Mutating an antibody Fv against a DUF3791 domain-containing protein from Bacteroidales

Our target is this DUF3791 domain-containing protein: MEQVGYNNIHLAIMAIEKGAKMMNVPSKNMYMRLKKQGLIHNFLLPYYEELHTQSSDWVARTTVETLKNWEMAQ

We start from this Fv, its heavy chain (HC) and light chain (LC) each numbered sequentially: VH: EVQLVESGPGLVKPSETLSLTCTVSRFSVSGQYWTWIRQPPGKGLEWIGGIRYGKKALYSSWAKSRVTISVDTSKNQFSLKLSSVTAADTAVYYCARVIYLSRTKLYFFDLWGQGTLVTVSS VL: DIQMTQSPSSLSASVGDRVTITCQSIKSSLIRISGWYQQKPGKAPKLLIYETSKLQSGVPSRFSGSGSGTDFTLTISSLQPEDFATYYCAGEHFTTREYTFGQGTKVEIK

This is the structural model for those sequences.
Amino acid sequence: MEQVGYNNIHLAIMAIEKGAKMMNVPSKNMYMRLKKQGLIHNFLLPYYEELHTQSSDWVARTTVETLKNWEMAQ
Amino acid sequence: EVQLVESGPGLVKPSETLSLTCTVSRFSVSGQYWTWIRQPPGKGLEWIGGIRYGKKALYSSWAKSRVTISVDTSKNQFSLKLSSVTAADTAVYYCARVIYLSRTKLYFFDLWGQGTLVTVSS
Amino acid sequence: DIQMTQSPSSLSASVGDRVTITCQSIKSSLIRISGWYQQKPGKAPKLLIYETSKLQSGVPSRFSGSGSGTDFTLTISSLQPEDFATYYCAGEHFTTREYTFGQGTKVEIK
């Protein structure tokens, strides 16, 4: 019926795994930090249309930068 | 009730530093986020940056290299310094109070000063 | 650089008209549009709408905001003489937290 959920989740997993490598942390650490900031449900999943047109490196770098900025804002 | 008043020189020479102060009355400067916005004559609004006491200031991308925003709790003021000004920096400068919504992380400017015109001219 | 575009940039309307102003961010910009400001000549801007659709205290109920994603609308259901002003949408970049304004929509008599 609807395929949006699979693609959105795949993009989010790629961003988490690649972002974790960029930050030199385990993927679980990256996931938990993103989740704590609400960046899974308020960024990675709902902004699929904007994100999927970009390179995986760009998406990962943007995710890392967003996480750092949101953690600093507390 | 709560009032914000911009003050500083109305005329600044090119290449010098524009320096403005916002005086906050009937509210502690240390309890809120504060921001500077400018508006060139006949043009739209342009956000400069914002600050909360004890936190790192946030700047627009064009402002990062030339702007410093700071808070003086003893005078209940916050300030703007913009270095190396040109004619393009001629504008009305506003200070404003920021309402920050921690759940959504959105912010808005609910209280504004009257604005002060700064002209950059030889 | 302009990251949000308001439409129209100006309009002429009569008292009693329904006025609609739209604000659109660039698709790849990651801008979260959420607020509207009113500015009358010679005056500071005034917050009208925050969190997309919430009216600031003291704002008449003829003003309403709506929208989602990259498309947002300010509506004045019955234009009054005091509503002739310039209107700005506002939002922030999701990653950098940089705040930005649309270019403005001037609402004029007639």
């Amino acid at each position: 019926m609807e395929q949006v959920g699979y693609n959105n989740i795949h993009l989010a997993i790629m961003a988490i795994e690649k972002g974790a490598k960029m930050m030199n942390v385990p993927s679980k650490n990256m996931y938990m930090r993103l989740k704590k900031q609400g960046l899974i449900h308020n960024f990675l999943l709902p902004y699929y249309e904007e994100l999927h047109t970009q390179s995986s490196d760009w998406v990962a770098r943007t995710t890392v930068e967003t996480l750092k900025n949101w953690e600093m804002a507390q | 009730e709560v009032q914000l008043v911009e003050s500083g020189p109305g005329l600044v020479k090119p290449s010098e530093t524009l320096s403005l102060t916002c005086t906050v009355s009937r509210f502690s400067v240390s309890g809120q986020y504060w921001t500077w916005i400018r508006q060139p004559p006949g043009k739209g609004l342009e956000w400069i940056g914002g600050i909360r006491y004890g936190k790192k200031a946030l700047y627009s991308s064009w402002a990062k290299s030339r702007v410093t925003i700071s808070v003086d709790t003893s005078k209940n003021q916050f300030s703007l310094k913009l270095s190396s000004v040109t004619a393009a920096d001629t504008a009305v400068y506003y200070c404003a109070r920021v309402i920050y919504l921690s759940r959504t992380k959105l912010y808005f400017f609910d209280l504004w000063g009257q604005g002060t015109l700064v002209t950059v001219s030889s | 650089d302009i990251q949000m575009t308001q439409s129209p940039s100006s309009l002429s309307a009569s008292v009693g008209d329904r006025v609609t102003i739209t604000c659109q961010s660039i698709k790849s910009s990651l801008i979260r549009i959420s607020g509207w400001y009113q500015q009358k000549p010679g005056k500071a801007p005034k917050l009208l709408i925050y969190e997309t659709s919430k009216l600031q205290s003291g704002v008449p109920s003829r003003f309403s905001g709506s929208g989602s994603g990259t498309d947002f609308t300010l509506t004045i259901s019955s234009l009054q003489p005091e509503d002739f002003a310039t209107y700005y949408c506002a939002g922030e970049h999701f990653t950098t937290r940089e705040y930005t304004f649309g270019q403005g929509t001037k609402v004029e008599i007639k």

Every structure and effect you will see is a computed prediction for the binding interface, not a measurement.

1. We begin with LC L30V, R32K and T96L together. In CDR-L1, LC Leu30 rests on the target's Phe43 and Glu50, and LC Arg32 grazes its Tyr47 and Trp70; in CDR-L3, LC Thr96 grazes its Asn69. This variant shows a predicted loss in affinity and is set aside. No reliable pose emerges, and we cannot single out one mutation.

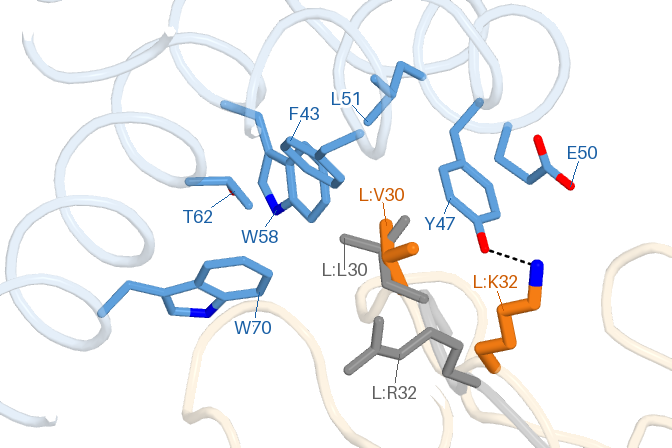
LC L30V and R32K, old side chains gray and new ones orange, with target residues including Phe43, Tyr47, Glu50 and Trp70 in blue. Each close-up shows one of several predicted models, with close polar atoms joined by dashes; the text goes by what most predictions agree on, which may be fewer bonds.

2. Next is LC F94V. LC Phe94, in CDR-L3, packs against the target's Asn42, Phe43, Tyr47 and Trp70, and its backbone hydrogen-bonds to Trp70. The sequence containing F94V is predicted to bind more tightly, and becomes the best design so far. Valine keeps everything but Asn42, while target Tyr47 gains packing from LC Leu30 and a hydrogen bond from the LC Ile31 backbone. The smaller side chain may let CDR-L1 settle closer.

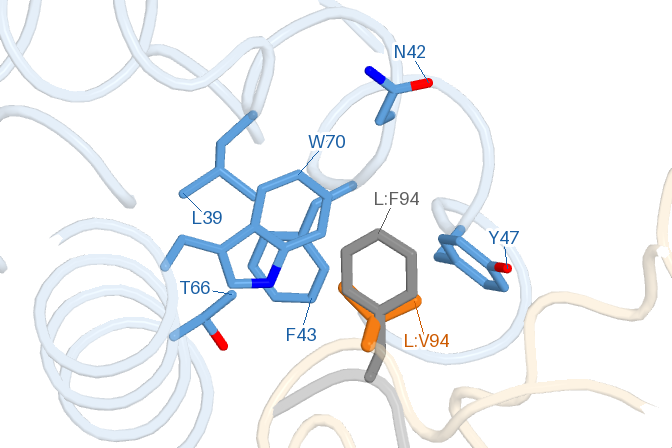
LC F94V with target Asn42, Phe43, Tyr47 and Trp70.

3. Now take LC L30D, R32H and T95R. LC Leu30 touches the target's Tyr47 and Glu50, and LC Arg32 its Trp70. LC Thr95 packs against target Thr62, Glu65 and Thr66, hydrogen-bonding to Thr66 and, through its backbone, to Asn69. For predicted binding, the combination is strongly detrimental, and we discard it. The pose is uncertain. Aspartate might repel Glu50, or arginine crowd that helix, but the effects are inseparable.

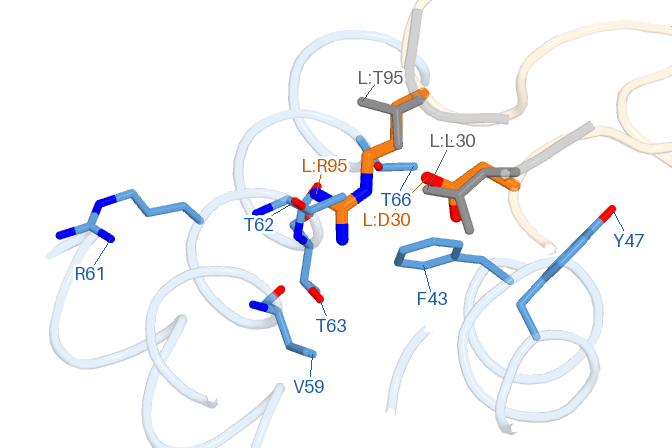
LC T95R and L30D laid onto the earlier design's pose, with target Phe43, Tyr47, Thr62 and Thr66.

4. LC T95G changes only that threonine, which lies against the target's Thr62, Glu65 and Thr66. The variant shows a large predicted loss in affinity and is dropped. There is no trustworthy pose. Glycine probably leaves a gap against the helix and makes the loop more flexible.

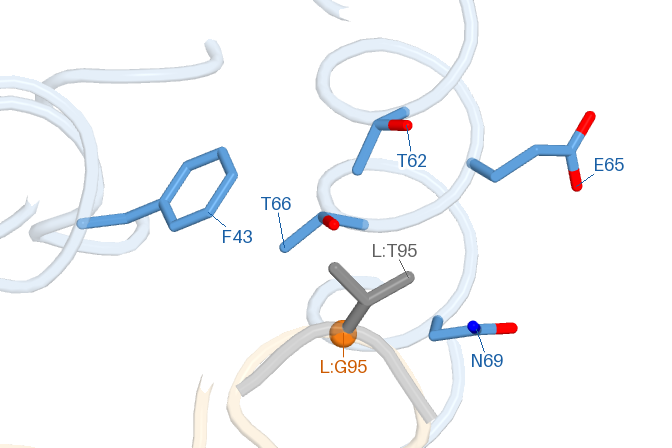
LC T95G with target Thr62, Glu65, Thr66 and Asn69.

5. Here we combine HC Y100I with LC R32H and T95S. HC Tyr100, in CDR-H3, touches the target's Gln74, LC Arg32 its Trp70, and LC Thr95 its helix around Thr66. This sequence is predicted to bind more loosely, so we leave it. It cannot be placed with confidence. Serine keeps threonine's hydroxyl but lacks its methyl, which may cost packing, though either other mutation could be responsible.

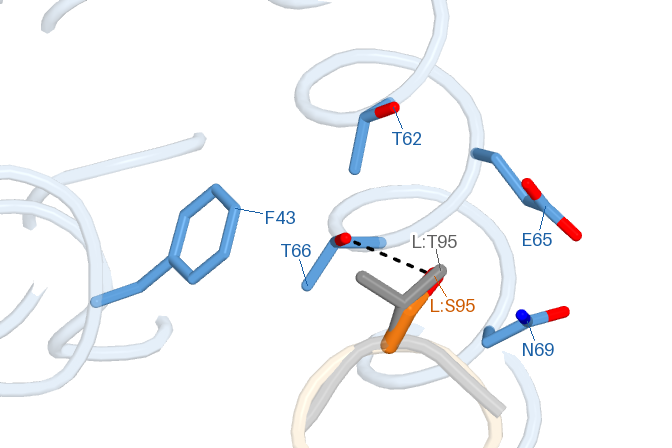
LC T95S with target Thr62, Glu65, Thr66 and Asn69.

6. Consider LC R97E, in CDR-L3, where the arginine lies against the target's Trp70. As far as predicted binding goes, R97E is highly detrimental and is not kept. We get no dependable pose. Arginine's flat, positive tip suits an aromatic face, and a shorter, negative glutamate is presumably a poor substitute.

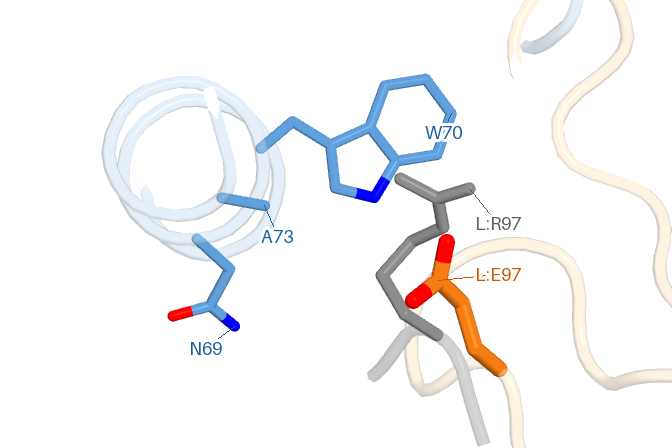
LC R97E with target Asn69, Trp70 and Ala73.

7. LC R32Y replaces the other arginine touching the target's Trp70. Against the target, we compute a large loss in affinity, and the arginine stays. The model finds no convincing placement. A rigid ring may be unable to follow the path of arginine's flexible chain.

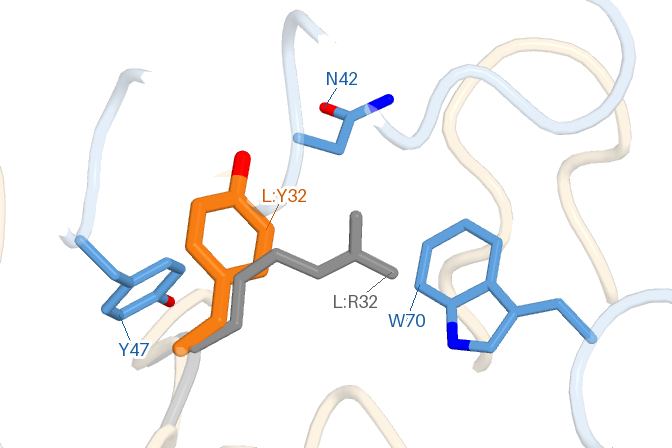
LC R32Y laid onto the earlier design's pose, with target Asn42, Tyr47 and Trp70.

8. With LC T95W we return to the threonine facing the target's Thr62, Glu65 and Thr66. The sequence containing T95W is expected to bind far more loosely, and we discard it. Its pose is unresolved, but tryptophan is plausibly too bulky for this space.

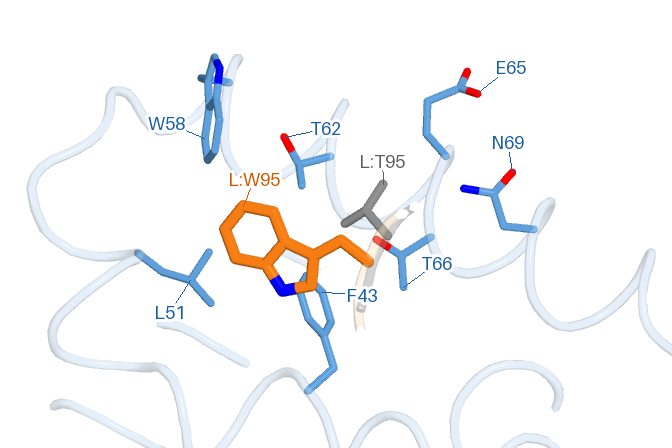
LC T95W with target Phe43, Trp58, Thr62, Glu65 and Thr66.

9. Now comes LC L30F, at the leucine touching the target's Tyr47 and Glu50. For predicted binding, L30F is beneficial, giving a new best design so far. The ring keeps those partners and adds target Phe43 and Leu51, probably filling a hydrophobic patch more fully. LC Lys27 also engages target Pro46 and Tyr47, and LC Thr95 trades Glu65 for Phe43. The hydrogen bonds from HC Lys105 to target Gln37 and LC Ile31 to target Tyr47 disappear.

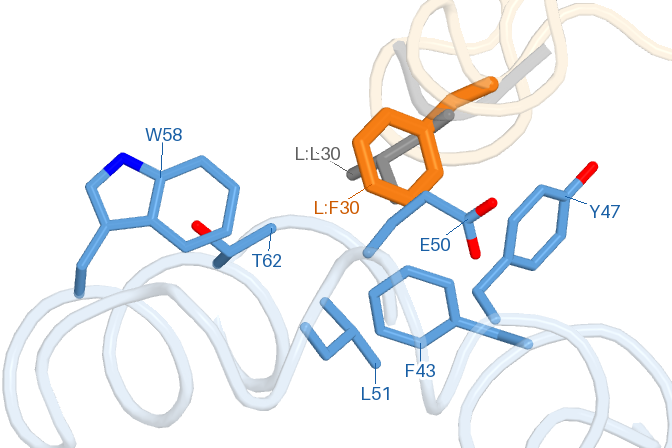
LC L30F with target Phe43, Tyr47, Glu50, Leu51 and Trp58.

10. We next combine HC R52K with LC S28K and R97W. HC Arg52, in CDR-H2, hydrogen-bonds to the target's Gln74 backbone, LC Ser28 brushes its Glu50, and LC Arg97 packs against its Asn69 and Trp70. The variant shows a large predicted loss in affinity and is dropped. No pose is credible. Losing LC Arg97 is a suspect, given R97E, but is not isolated here.

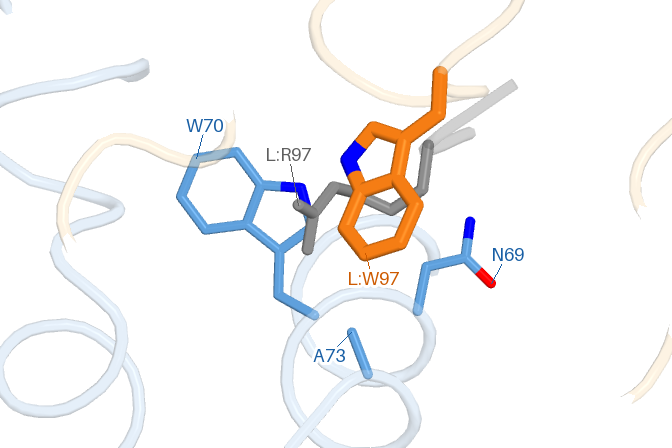
LC R97W with target Asn69, Trp70 and Ala73.

11. LC T95I alters the threonine that now packs against the target's Phe43, Thr62 and Thr66. This sequence is predicted to bind far more tightly, and becomes the best design so far. Isoleucine touches target Phe43, Thr62 and Glu65 and keeps the backbone hydrogen bond to Asn69, although HC Lys55 loses its bond to target Gln74. Branched like threonine but more hydrophobic, isoleucine likely fills a space that glycine leaves empty and tryptophan overfills.

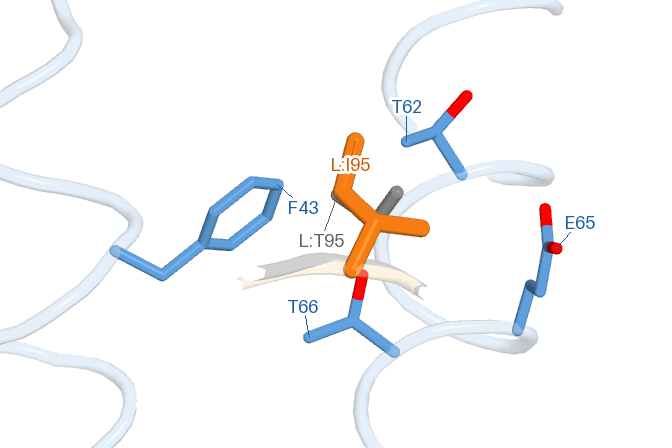
LC T95I with target Phe43, Thr62, Glu65 and Thr66.

12. Next door is LC T96A, where threonine only skims the target's Glu65 and Asn69. As far as predicted binding goes, T96A is detrimental, so threonine remains. Alanine still brushes Asn69, but LC Arg32 leaves target Trp70, and HC contacts rearrange around target Ala73 and Lys36. The effect may be indirect, through the shape of the loop.

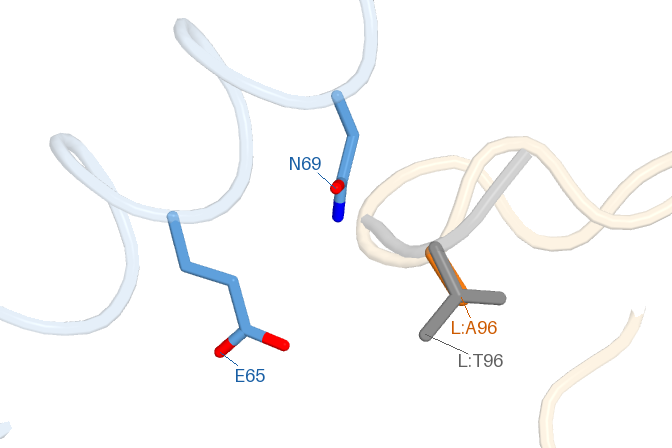
LC T96A with target Glu65 and Asn69.

13. HC I99D changes a CDR-H3 residue with no stable target contact. The variant shows essentially no change in predicted affinity and is not adopted. Aspartate makes no lasting contact either, which probably explains why the charge matters so little.

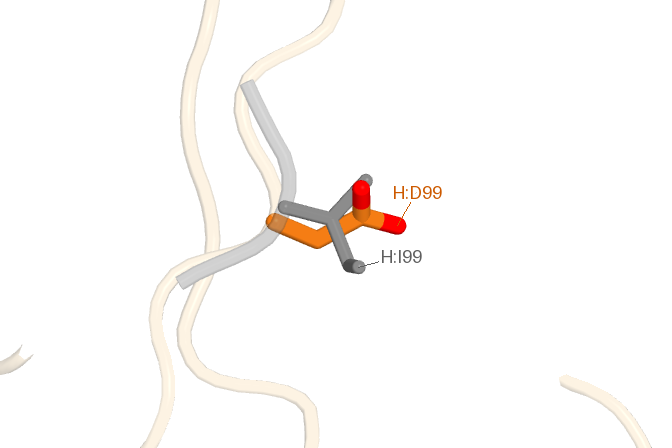
HC I99D, with no target residue near enough to draw.

14. Now we make HC K56P, HC K105G and LC S29K together. HC Lys56 touches the target's Met72, HC Lys105 its Gln37 and Trp70, and LC Ser29 nothing consistently. This sequence is predicted to bind more tightly, and is carried forward whole. Proline and glycine only graze Met72 and Trp70, while LC Lys29 meets target Glu50, a favorable pairing of charges. HC Lys55 and HC Tyr100 gain contacts with target Gln74 as HC Tyr33 loses one, and the HC Arg103 backbone bonds to target Asn42. No single mutation can take the credit.

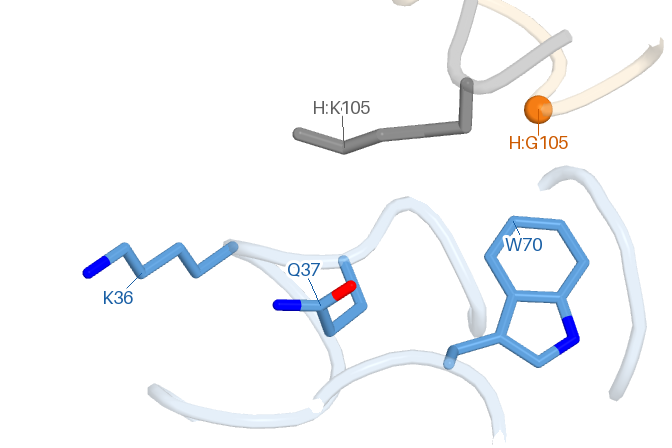
HC K105G with target Lys36, Gln37 and Trp70.

15. HC Y107F removes a hydroxyl from a CDR-H3 tyrosine that has no regular target partner. For predicted binding, Y107F is about neutral, and we keep tyrosine. Phenylalanine also finds no partner, so the hydroxyl seems to contribute little.

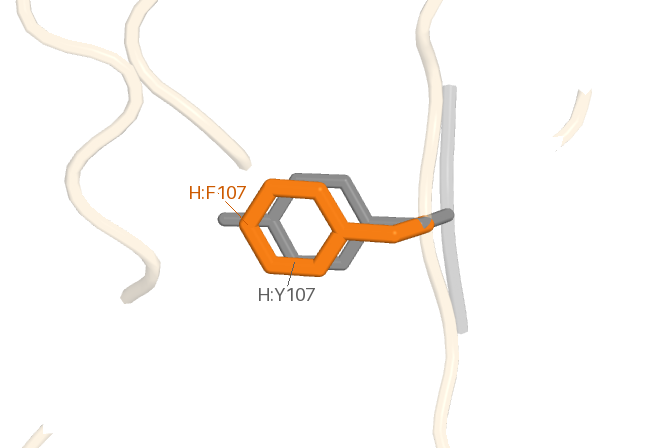
HC Y107F, with no target residue in range.

16. LC R32W revisits the arginine against the target's Trp70. We compute a large loss in affinity, and the mutation is dropped. Tryptophan touches Trp70 and adds target Asn42, and LC Lys27 gains contacts. But LC Lys29 leaves target Glu50, HC Arg103 loses its bond to Asn42, and HC Lys55 stops packing on Gln74. As with tyrosine, a rigid ring may fit badly, here displacing other contacts.

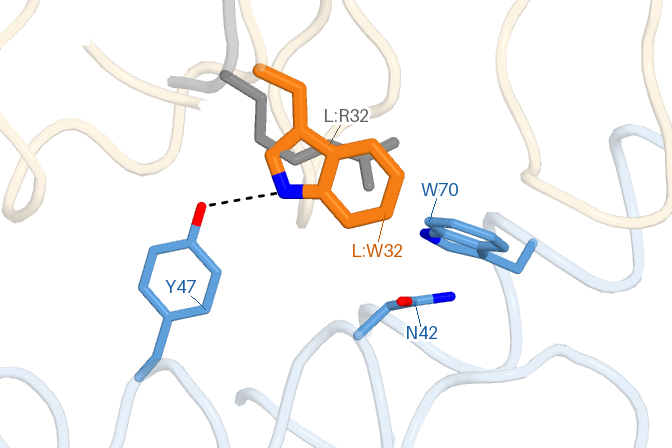
LC R32W with target Asn42, Tyr47 and Trp70.

17. HC G31E sits in CDR-H1, where glycine has no persistent target contact. The sequence containing G31E is predicted to bind about as tightly as before, and is not retained. Glutamate stays clear of the target too. HC Tyr100 loses its hydrogen bond to target Gln74, apparently at little cost.

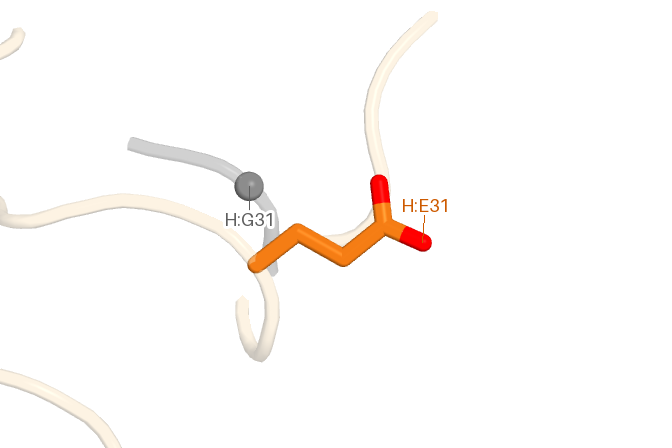
HC G31E, with no target residue close enough to show.

18. Here is HC R52K alone, in a design where this arginine no longer contacts the target steadily. As far as predicted binding goes, R52K is about neutral, and arginine stays. Lysine likewise makes no steady contact. This hints that the LC mutations drove the loss in variant 10, although HC Arg52 was bonded to the target then.

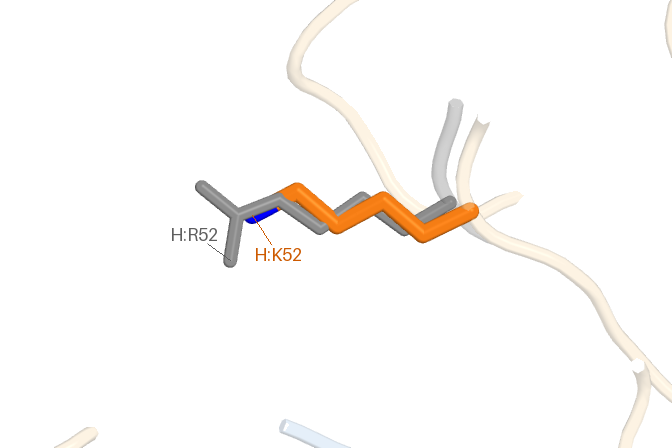
HC R52K, with no target residue nearby to draw.

The best design overall is variant 14, carrying LC S29K, L30F, F94V and T95I with HC K56P and K105G. It is predicted to bind far better than the start, with a confidently modelled interface.

Its sequence is: VH: EVQLVESGPGLVKPSETLSLTCTVSRFSVSGQYWTWIRQPPGKGLEWIGGIRYGKPALYSSWAKSRVTISVDTSKNQFSLKLSSVTAADTAVYYCARVIYLSRTGLYFFDLWGQGTLVTVSS VL: DIQMTQSPSSLSASVGDRVTITCQSIKSKFIRISGWYQQKPGKAPKLLIYETSKLQSGVPSRFSGSGSGTDFTLTISSLQPEDFATYYCAGEHVITREYTFGQGTKVEIK

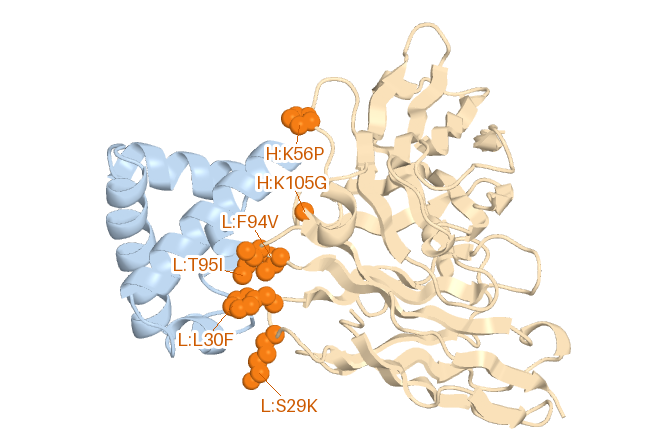
The whole final complex, target pale blue and binder pale orange, with side chains that differ from the start as orange spheres.

So what does this target want? The predictions favor well-fitted hydrophobic side chains from the LC, converging on the target's Phe43. LC 30 suits phenylalanine, which also reaches target Tyr47, Glu50, Leu51 and Trp58. LC 94 prefers compact valine to phenylalanine, and LC 95 prefers isoleucine against target Thr62 and Glu65. Backbone hydrogen bonds from these two positions hold target Trp70 and Asn69.

The predictions also favor keeping LC Arg32 and LC Arg97 against target Trp70, and threonine at LC 96. LC Lys29 beside target Glu50 looks suitable, though it was never tested alone. The HC adds contacts at the edge, through Lys55 and Tyr100 to target Gln74 and Arg103 to target Asn42, while the single mutations at its non-contacting positions change little. What the predictions tell us to avoid is glycine or tryptophan at LC 95, tyrosine or tryptophan at LC 32, and a negative charge at LC 97.